# Helical Packing on a T9SS Sorting Domain

A loop methionine, lying beside a largely hydrophobic strand surface, marked the binding site on the target, a T9SS type A sorting domain-containing protein from the FCB group. A 70-residue minibinder covered this site with its first and third helices. All structures and binding effects described here were computed, not measured, and may be mistaken.

Target sequence: MIRIYQNYPNPFNLTTSLRFELPEVSNVKLNVYNMLGQEVITLINTDNMNPGYHQTYWNGADRTGKAVASGLYFYRFEAVGQETGKKYANIGKMILLK

Starting binder: SEERREILKEILKLALELVEETGNLDPEEERFFIKKVLRIVNGGKDPSEEELEAVVEAVERALEKYREEQ

Folding the sequences together gives this model.
């Protein structure tokens, strides 16, 4: 089953982790957005990611490496299984408190 | 763009959940926030910069609860 878990810790001060599961080789995209719907950073954009358990981190920085302000942010996870073609999408909220 | 607008709608629904969960806004402020979010989500027009700023400020005020530990 394709699944992504709520970020931990949440709220977070420095770094939060995002964990997800893939039942088959999948194309995966994981982005972070701000309250205005603007992309802050792409954490994952990977074709042919192996099945199993995966983890990535966000350190509260944008694509240029600059720290973003405390506030509400959103992860958007998308995965497409290569064998089945099954599609999965989920969006969740993250609270950054410095 | 249409992609950004769709993402924004999803984001605002989640922000509404957060504001309701915290209970940190007074009832009048929360009512105005909910009305603004629903107008943006259900409307066919891009929100103004003022509308987005108001929504962001309300969310920031709701988040103050997480910092009020002594």
């Amino acid at each position: 089953m394709i699944r992504i878990y709520q970020n931990y810790p949440n709220p977070f001060n420095l770094t939060t982790s995002l964990r997800f599961e893939l039942p088959e080789v999948s194309n995966v995209k994981l982005n972070v957005y701000n309250m205005l719907g603007q992309e802050v950073i792409t954490l994952i954009n990977t074709d042919n990611m192996n099945p199993g358990y995966h983890q990535t981190y966000w350190n509260g920085a944008d694509r240029t490496g600059k720290a973003v302000a405390s506030g509400l942010y959103f992860y958007r996870f998308e995965a497409v299984g290569q064998e089945t073609g099954k599609k999965y999408a989920n969006i969740g909220k993250m609270i950054l408190l410095k | 763009s249409e992609e950004r607008r769709e993402i924004l709608k999803e984001i605002l629904k989640l922000a509404l959940e957060l504001v309701e969960e915290t209970g940190n806004l007074d009832p009048e402020e929360e009512r105005f926030f909910i009305k603004k979010v629903l107008r943006i989500v259900n409307g066919g027009k891009d929100p103004s910069e003022e509308e987005l700023e108001a929504v962001v400020e309300a969310v920031e005020r709701a988040l103050e609860k997480y910092r009020e530990e002594q």

Each mutant was built on the reference, the best design up to that point, and compared with it.

## The strand face and the binder's outer surface

The first mutant combined L14->M and L52->Y. Binder L14 had rested on target F74, I91 and G92, and binder L52 on target L36. This binder was predicted to be a far weaker hit than the reference. No reliable complex emerged, and either the flexible methionine or the bulky tyrosine could have disturbed the packing.

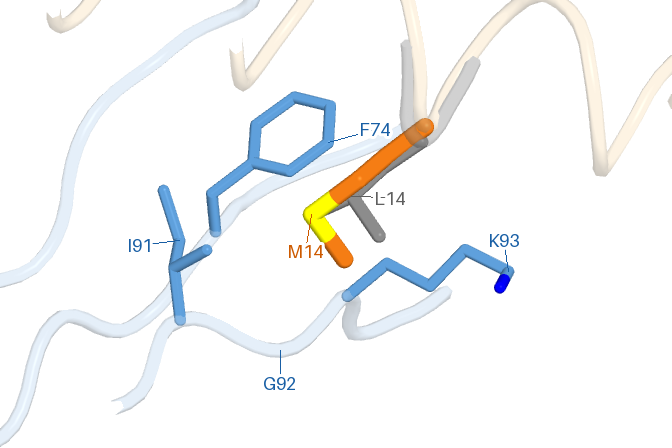
L14->M beside target F74, I91, G92 and K93, with the old side chain gray, the new one orange and target residues blue. Each close-up shows one of several predicted models, with close polar atoms joined by dashes; the text follows the consensus of the predictions, so the two can differ.

K35->R altered a binder residue in helix 2 that had no lasting contact with the target. With this mutation, affinity was expected to hold steady. The arginine also stayed clear of the target and preserved the positive charge.

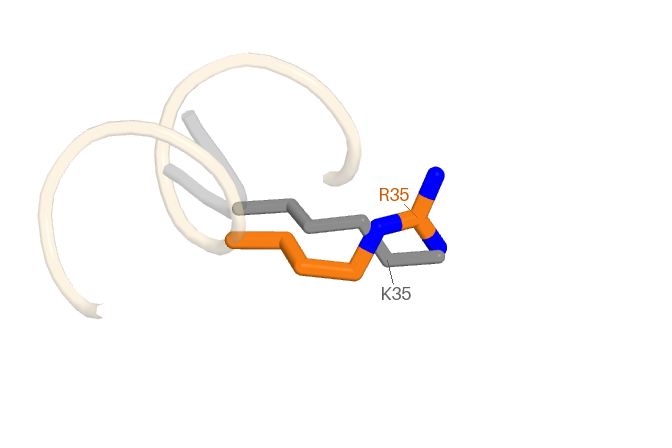
K35->R, with no target residue near enough to draw.

E57->S replaced a helix 3 glutamate that likewise lacked a stable partner on the target. The variant showed essentially unchanged binding in the prediction. Serine found no partner either, suggesting that this charge mattered little.

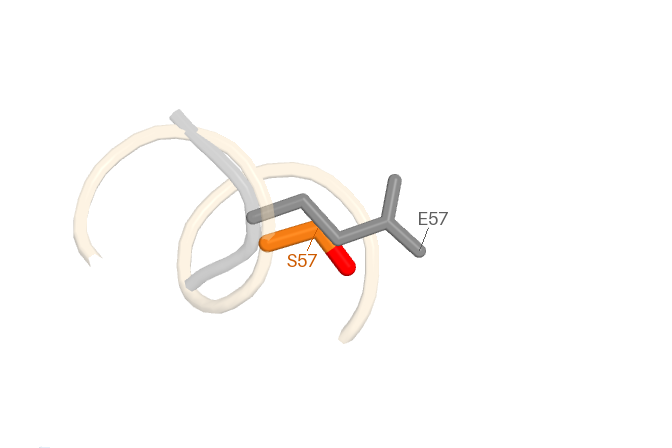
E57->S, with no target residue within drawing range.

## Around the target's methionine

I11->M was paired with V59->S. Binder I11 had sat against target Y33, M35 and F74, and binder V59 against target M35 and L72. The pair gave a much weaker predicted hit, which could not be placed with confidence. Losing branched hydrophobic side chains around the methionine was a plausible cause, though neither mutation was tested alone.

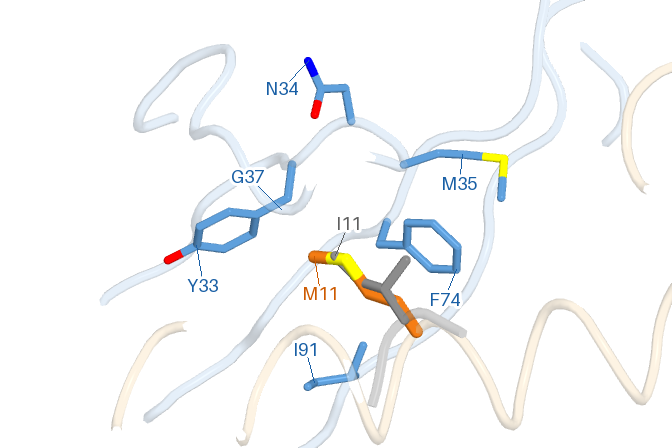
I11->M among target Y33, N34, M35, G37, F74 and I91.

I11->G and V56->L changed the same isoleucine and a helix 3 valine that also touched target M35. Should the binder carry both, the model indicated, affinity would fall sharply. The binding mode became uncertain. Glycine could have left a cavity and loosened the helix, while leucine could have added crowding.

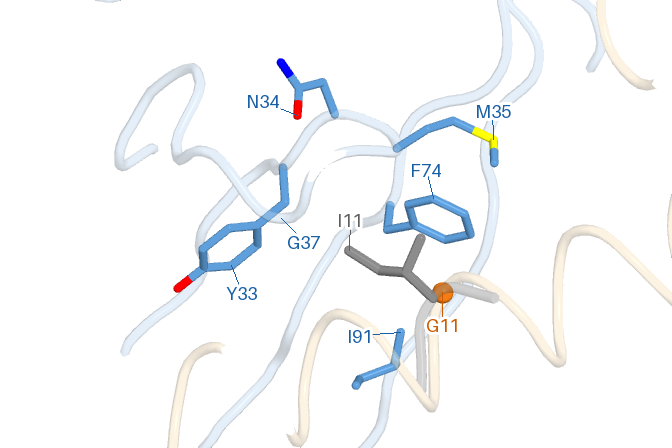
I11->G near target Y33, N34, M35, G37, F74 and I91.

V56->F changed only that valine, the neighbor of target M35. The variant showed reduced predicted binding. Phenylalanine still lay against M35 but gained no new partner, so the space probably suited a compact side chain better.

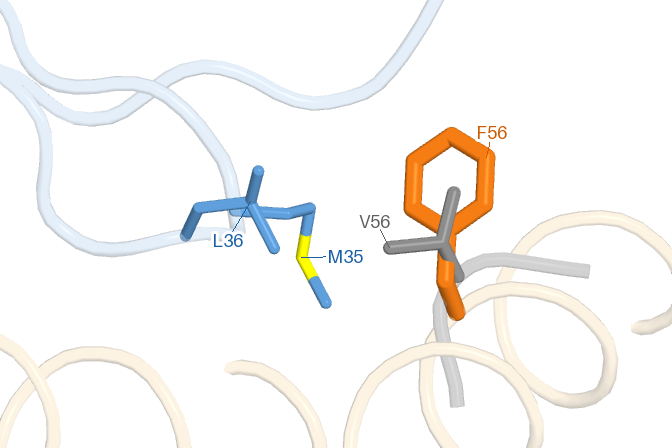
V56->F next to target M35 and L36.

## The flanks of the site

L18->V came with E21->K. Binder L18 had leaned on target L72 and K93, while binder E21 only grazed K93. The result was a far weaker hit by prediction. Valine kept leucine's partners, the new lysine made no lasting contact, and binder R67 gained a hydrogen bond to the target's K98 backbone. Shallower packing or an added positive charge near K93 might have been responsible.

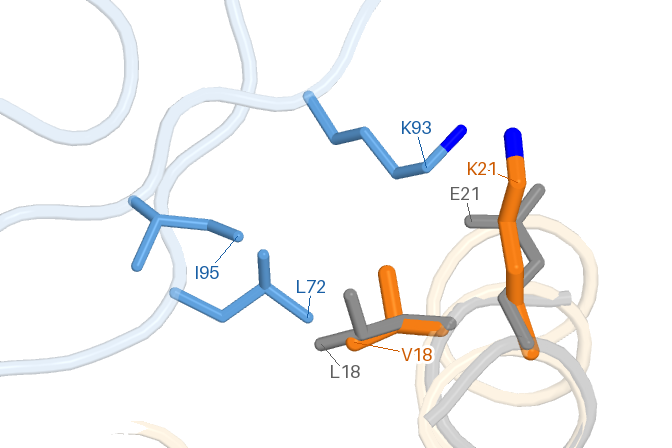
L18->V and E21->K facing target L72, K93 and I95.

R4->F and Y66->K lay near opposite ends of the binder. R4 had hydrogen-bonded to the backbone of target L36, and Y66 had covered target P11 and I95. With both, affinity was expected to drop steeply. No dependable pose was found. Phenylalanine's side chain cannot donate that bond and lysine offers no ring for packing, so either could have contributed.

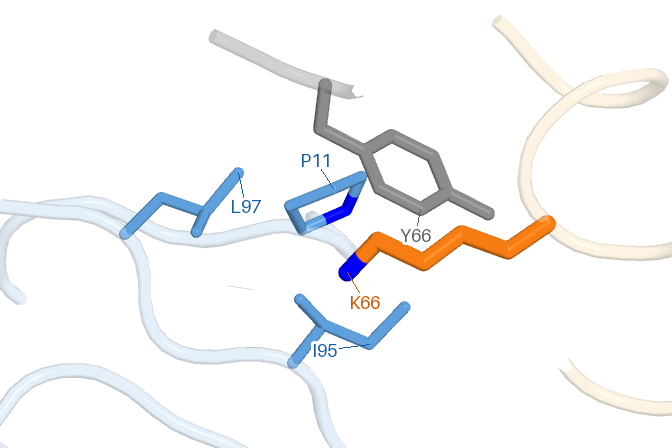
Y66->K, laid onto the earlier design's pose, with target P11, I95 and L97.

L14->A and V56->K replaced the binder leucine on target F74, I91 and G92 and the valine on target M35. This variant showed reduced binding in the model. Alanine touched F74 and K93 but lost I91 and G92, and lysine only brushed M35. A new salt bridge from binder E10 to target R76 apparently failed to offset the thinner hydrophobic packing.

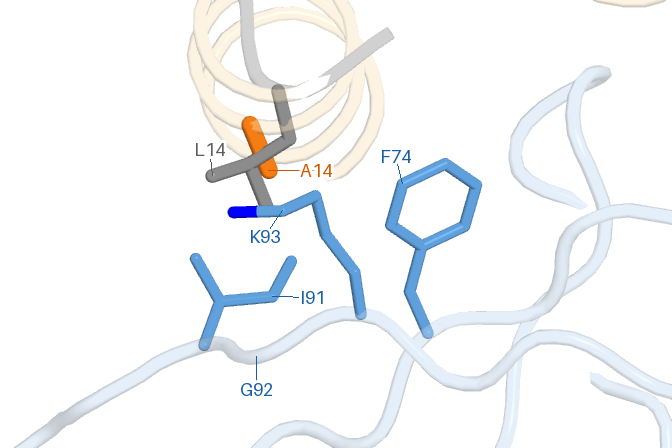
L14->A over target F74, I91, G92 and K93.

## The sides of the contact helices

I7->V accompanied L12->F. Binder I7 had met target Y33 and R76, whereas binder L12 scarcely reached target M35. This mutant was computed to be a far weaker hit. It had no trustworthy pose, and the effects of shortening one side chain and enlarging the other could not be separated.

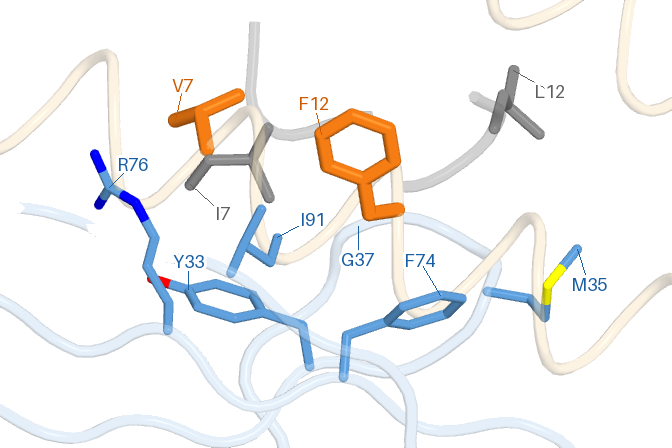
I7->V and L12->F, laid onto the earlier design's pose, near target Y33, M35, G37, F74, R76 and I91.

L12->E changed only that leucine at the margin of target M35. With glutamate there, predicted affinity fell steeply. Again the complex could not be modelled confidently. So slight a contact hardly explained the loss; the leucine may have supported the binder's own core, where a charge would be costly.

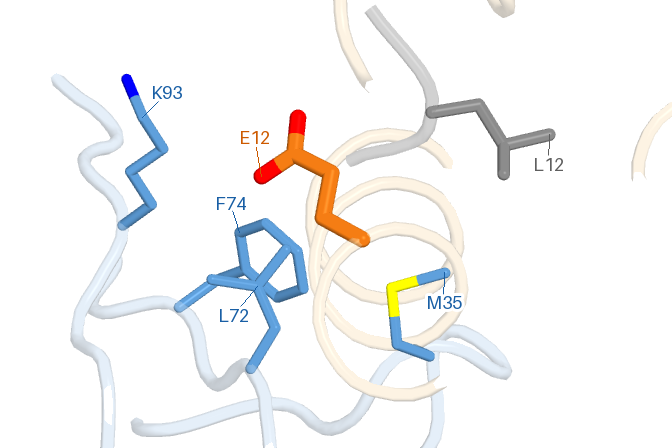
L12->E, laid onto the earlier design's pose, with target M35, L72, F74 and K93.

L63->F enlarged a binder residue that had nestled against target G71 and I95. The variant showed greatly reduced predicted binding. Phenylalanine retained both contacts and added target L72. A glycine lets a partner approach the backbone closely, and the rigid ring perhaps spoiled that fit.

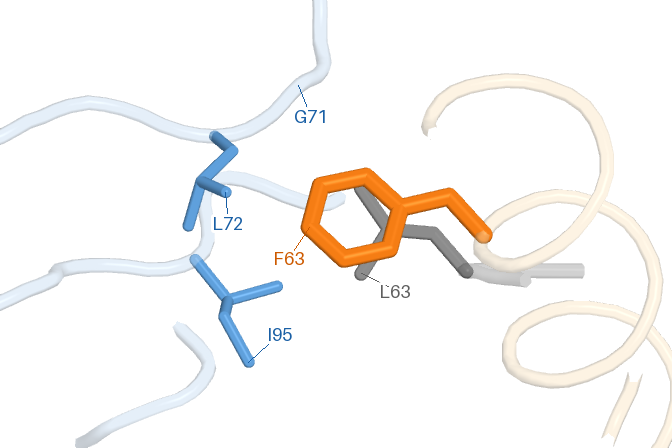
L63->F against target G71, L72 and I95.

I7->L was combined with R67->Q. Binder I7 had contacted target Y33 and R76, and binder R67 had lain along target L97. The mutant was a comparable hit to the reference in the calculation. Leucine kept Y33 and exchanged R76 for target G37, while glutamine still met L97. Similar packing seemed to suffice at both positions.

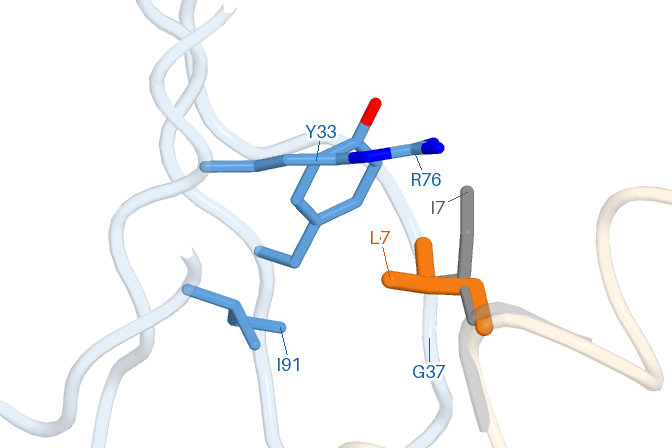
I7->L near target Y33, G37, R76 and I91.

## The rim and the binder's loop

V55->L lengthened a helix 3 residue that made only glancing contact with target M35. With leucine, affinity was predicted to rise, and this mutant became the reference. The contact remained marginal, although binder R67 gained a hydrogen bond to the target's K98 backbone. The local contacts did not explain the gain; better packing within the binder was one possibility.

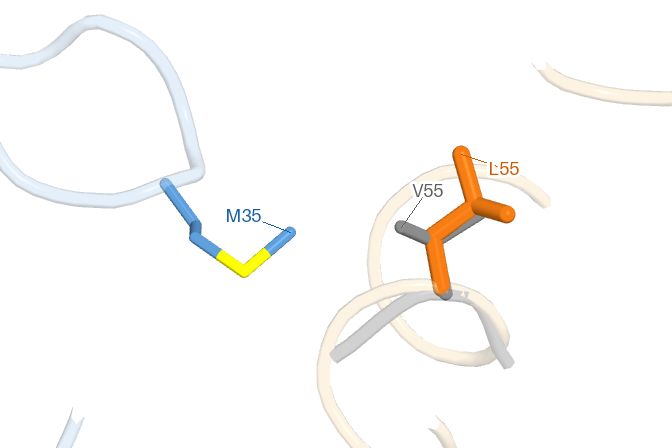
V55->L beside target M35.

L18->W and E53->M were introduced together. Binder L18 had rested on target L72 and K93, and binder E53 had no stable target contact. The variant showed improved predicted binding and became the reference, retaining V55->L. Tryptophan kept L72 and K93 and extended to target I95, while methionine reached target L36. Binder L63 shifted from I95 to target S70 and L97, and the salt bridge from binder E17 to K93 disappeared. Broader hydrophobic coverage probably outweighed that loss, but neither mutation could be credited alone.

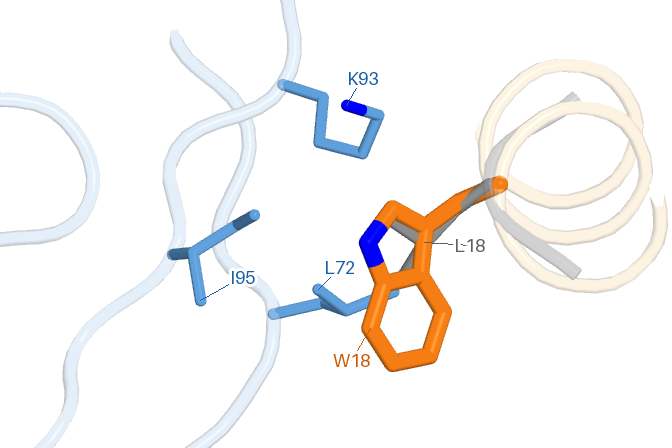
L18->W with target L72, K93 and I95.

G43->S altered a binder loop residue that did not engage the target. This binder was modelled as a hit on a par with the reference and was not carried forward. Serine also made no lasting contact, and the loop seemingly tolerated a small side chain.

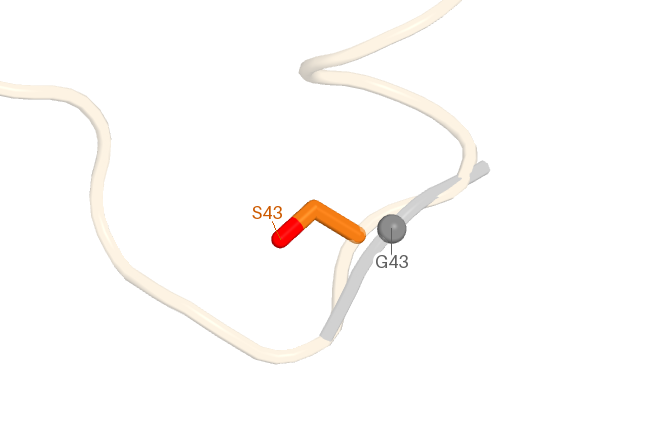
G43->S, with no target residue close enough to show.

R67->A shortened a binder arginine that by then lay on target L97 and hydrogen-bonded to target S70 and the K98 backbone. With alanine, affinity was expected to hold steady, and the reference was kept. Only the L97 contact survived, implying that these peripheral hydrogen bonds added little and were unlikely to explain the benefit of V55->L.

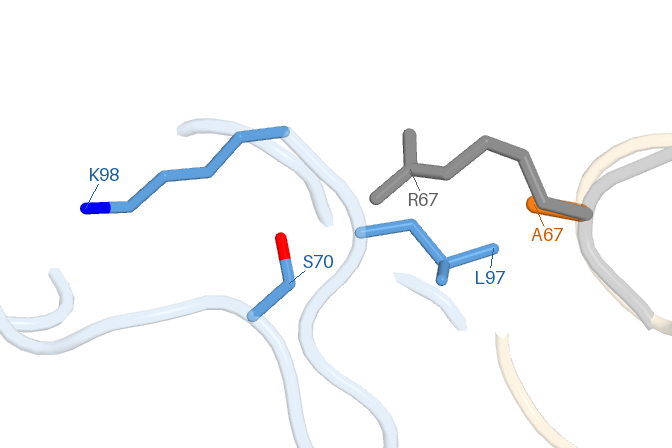
R67->A near target S70, L97 and K98.

## The interface as a whole

The best design carried L18->W, E53->M and V55->L. Its interface was modelled with confidence, and it was predicted to bind far better than the starting binder.

Final binder: SEERREILKEILKLALEWVEETGNLDPEEERFFIKKVLRIVNGGKDPSEEELMALVEAVERALEKYREEQ

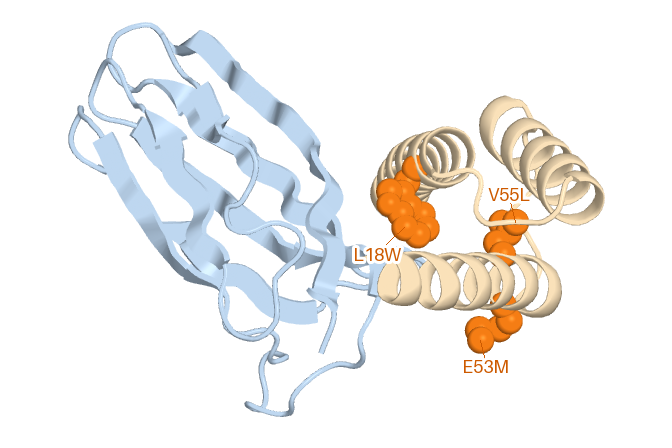
The final complex, with the target pale blue, the binder pale orange and side chains that differ from the start as orange spheres.

The predictions favored a continuous hydrophobic surface fitted closely to the target. Binder I11, A15, V56 and V59 surrounded target M35, with compact valine preferred to phenylalanine at 56. Binder L14 covered target F74, I91 and G92, and leucine suited position 63 beside target G71. Larger nonpolar residues were favored toward the rim: leucine at 55 and, as a pair, tryptophan at 18 over target L72, K93 and I95 with methionine at 53 against target L36. Binder Y66 capped target I95 and L97, though its contribution was never isolated.

The models argued against a negative charge at binder position 12, phenylalanine at 56 or 63 and, on the evidence of paired mutations only, small or polar replacements at 11, 14 and 59. Binder positions 35, 43, 57 and 67 tolerated the changes tried, and well-fitted nonpolar packing appeared to matter more than polar bonds at the edge.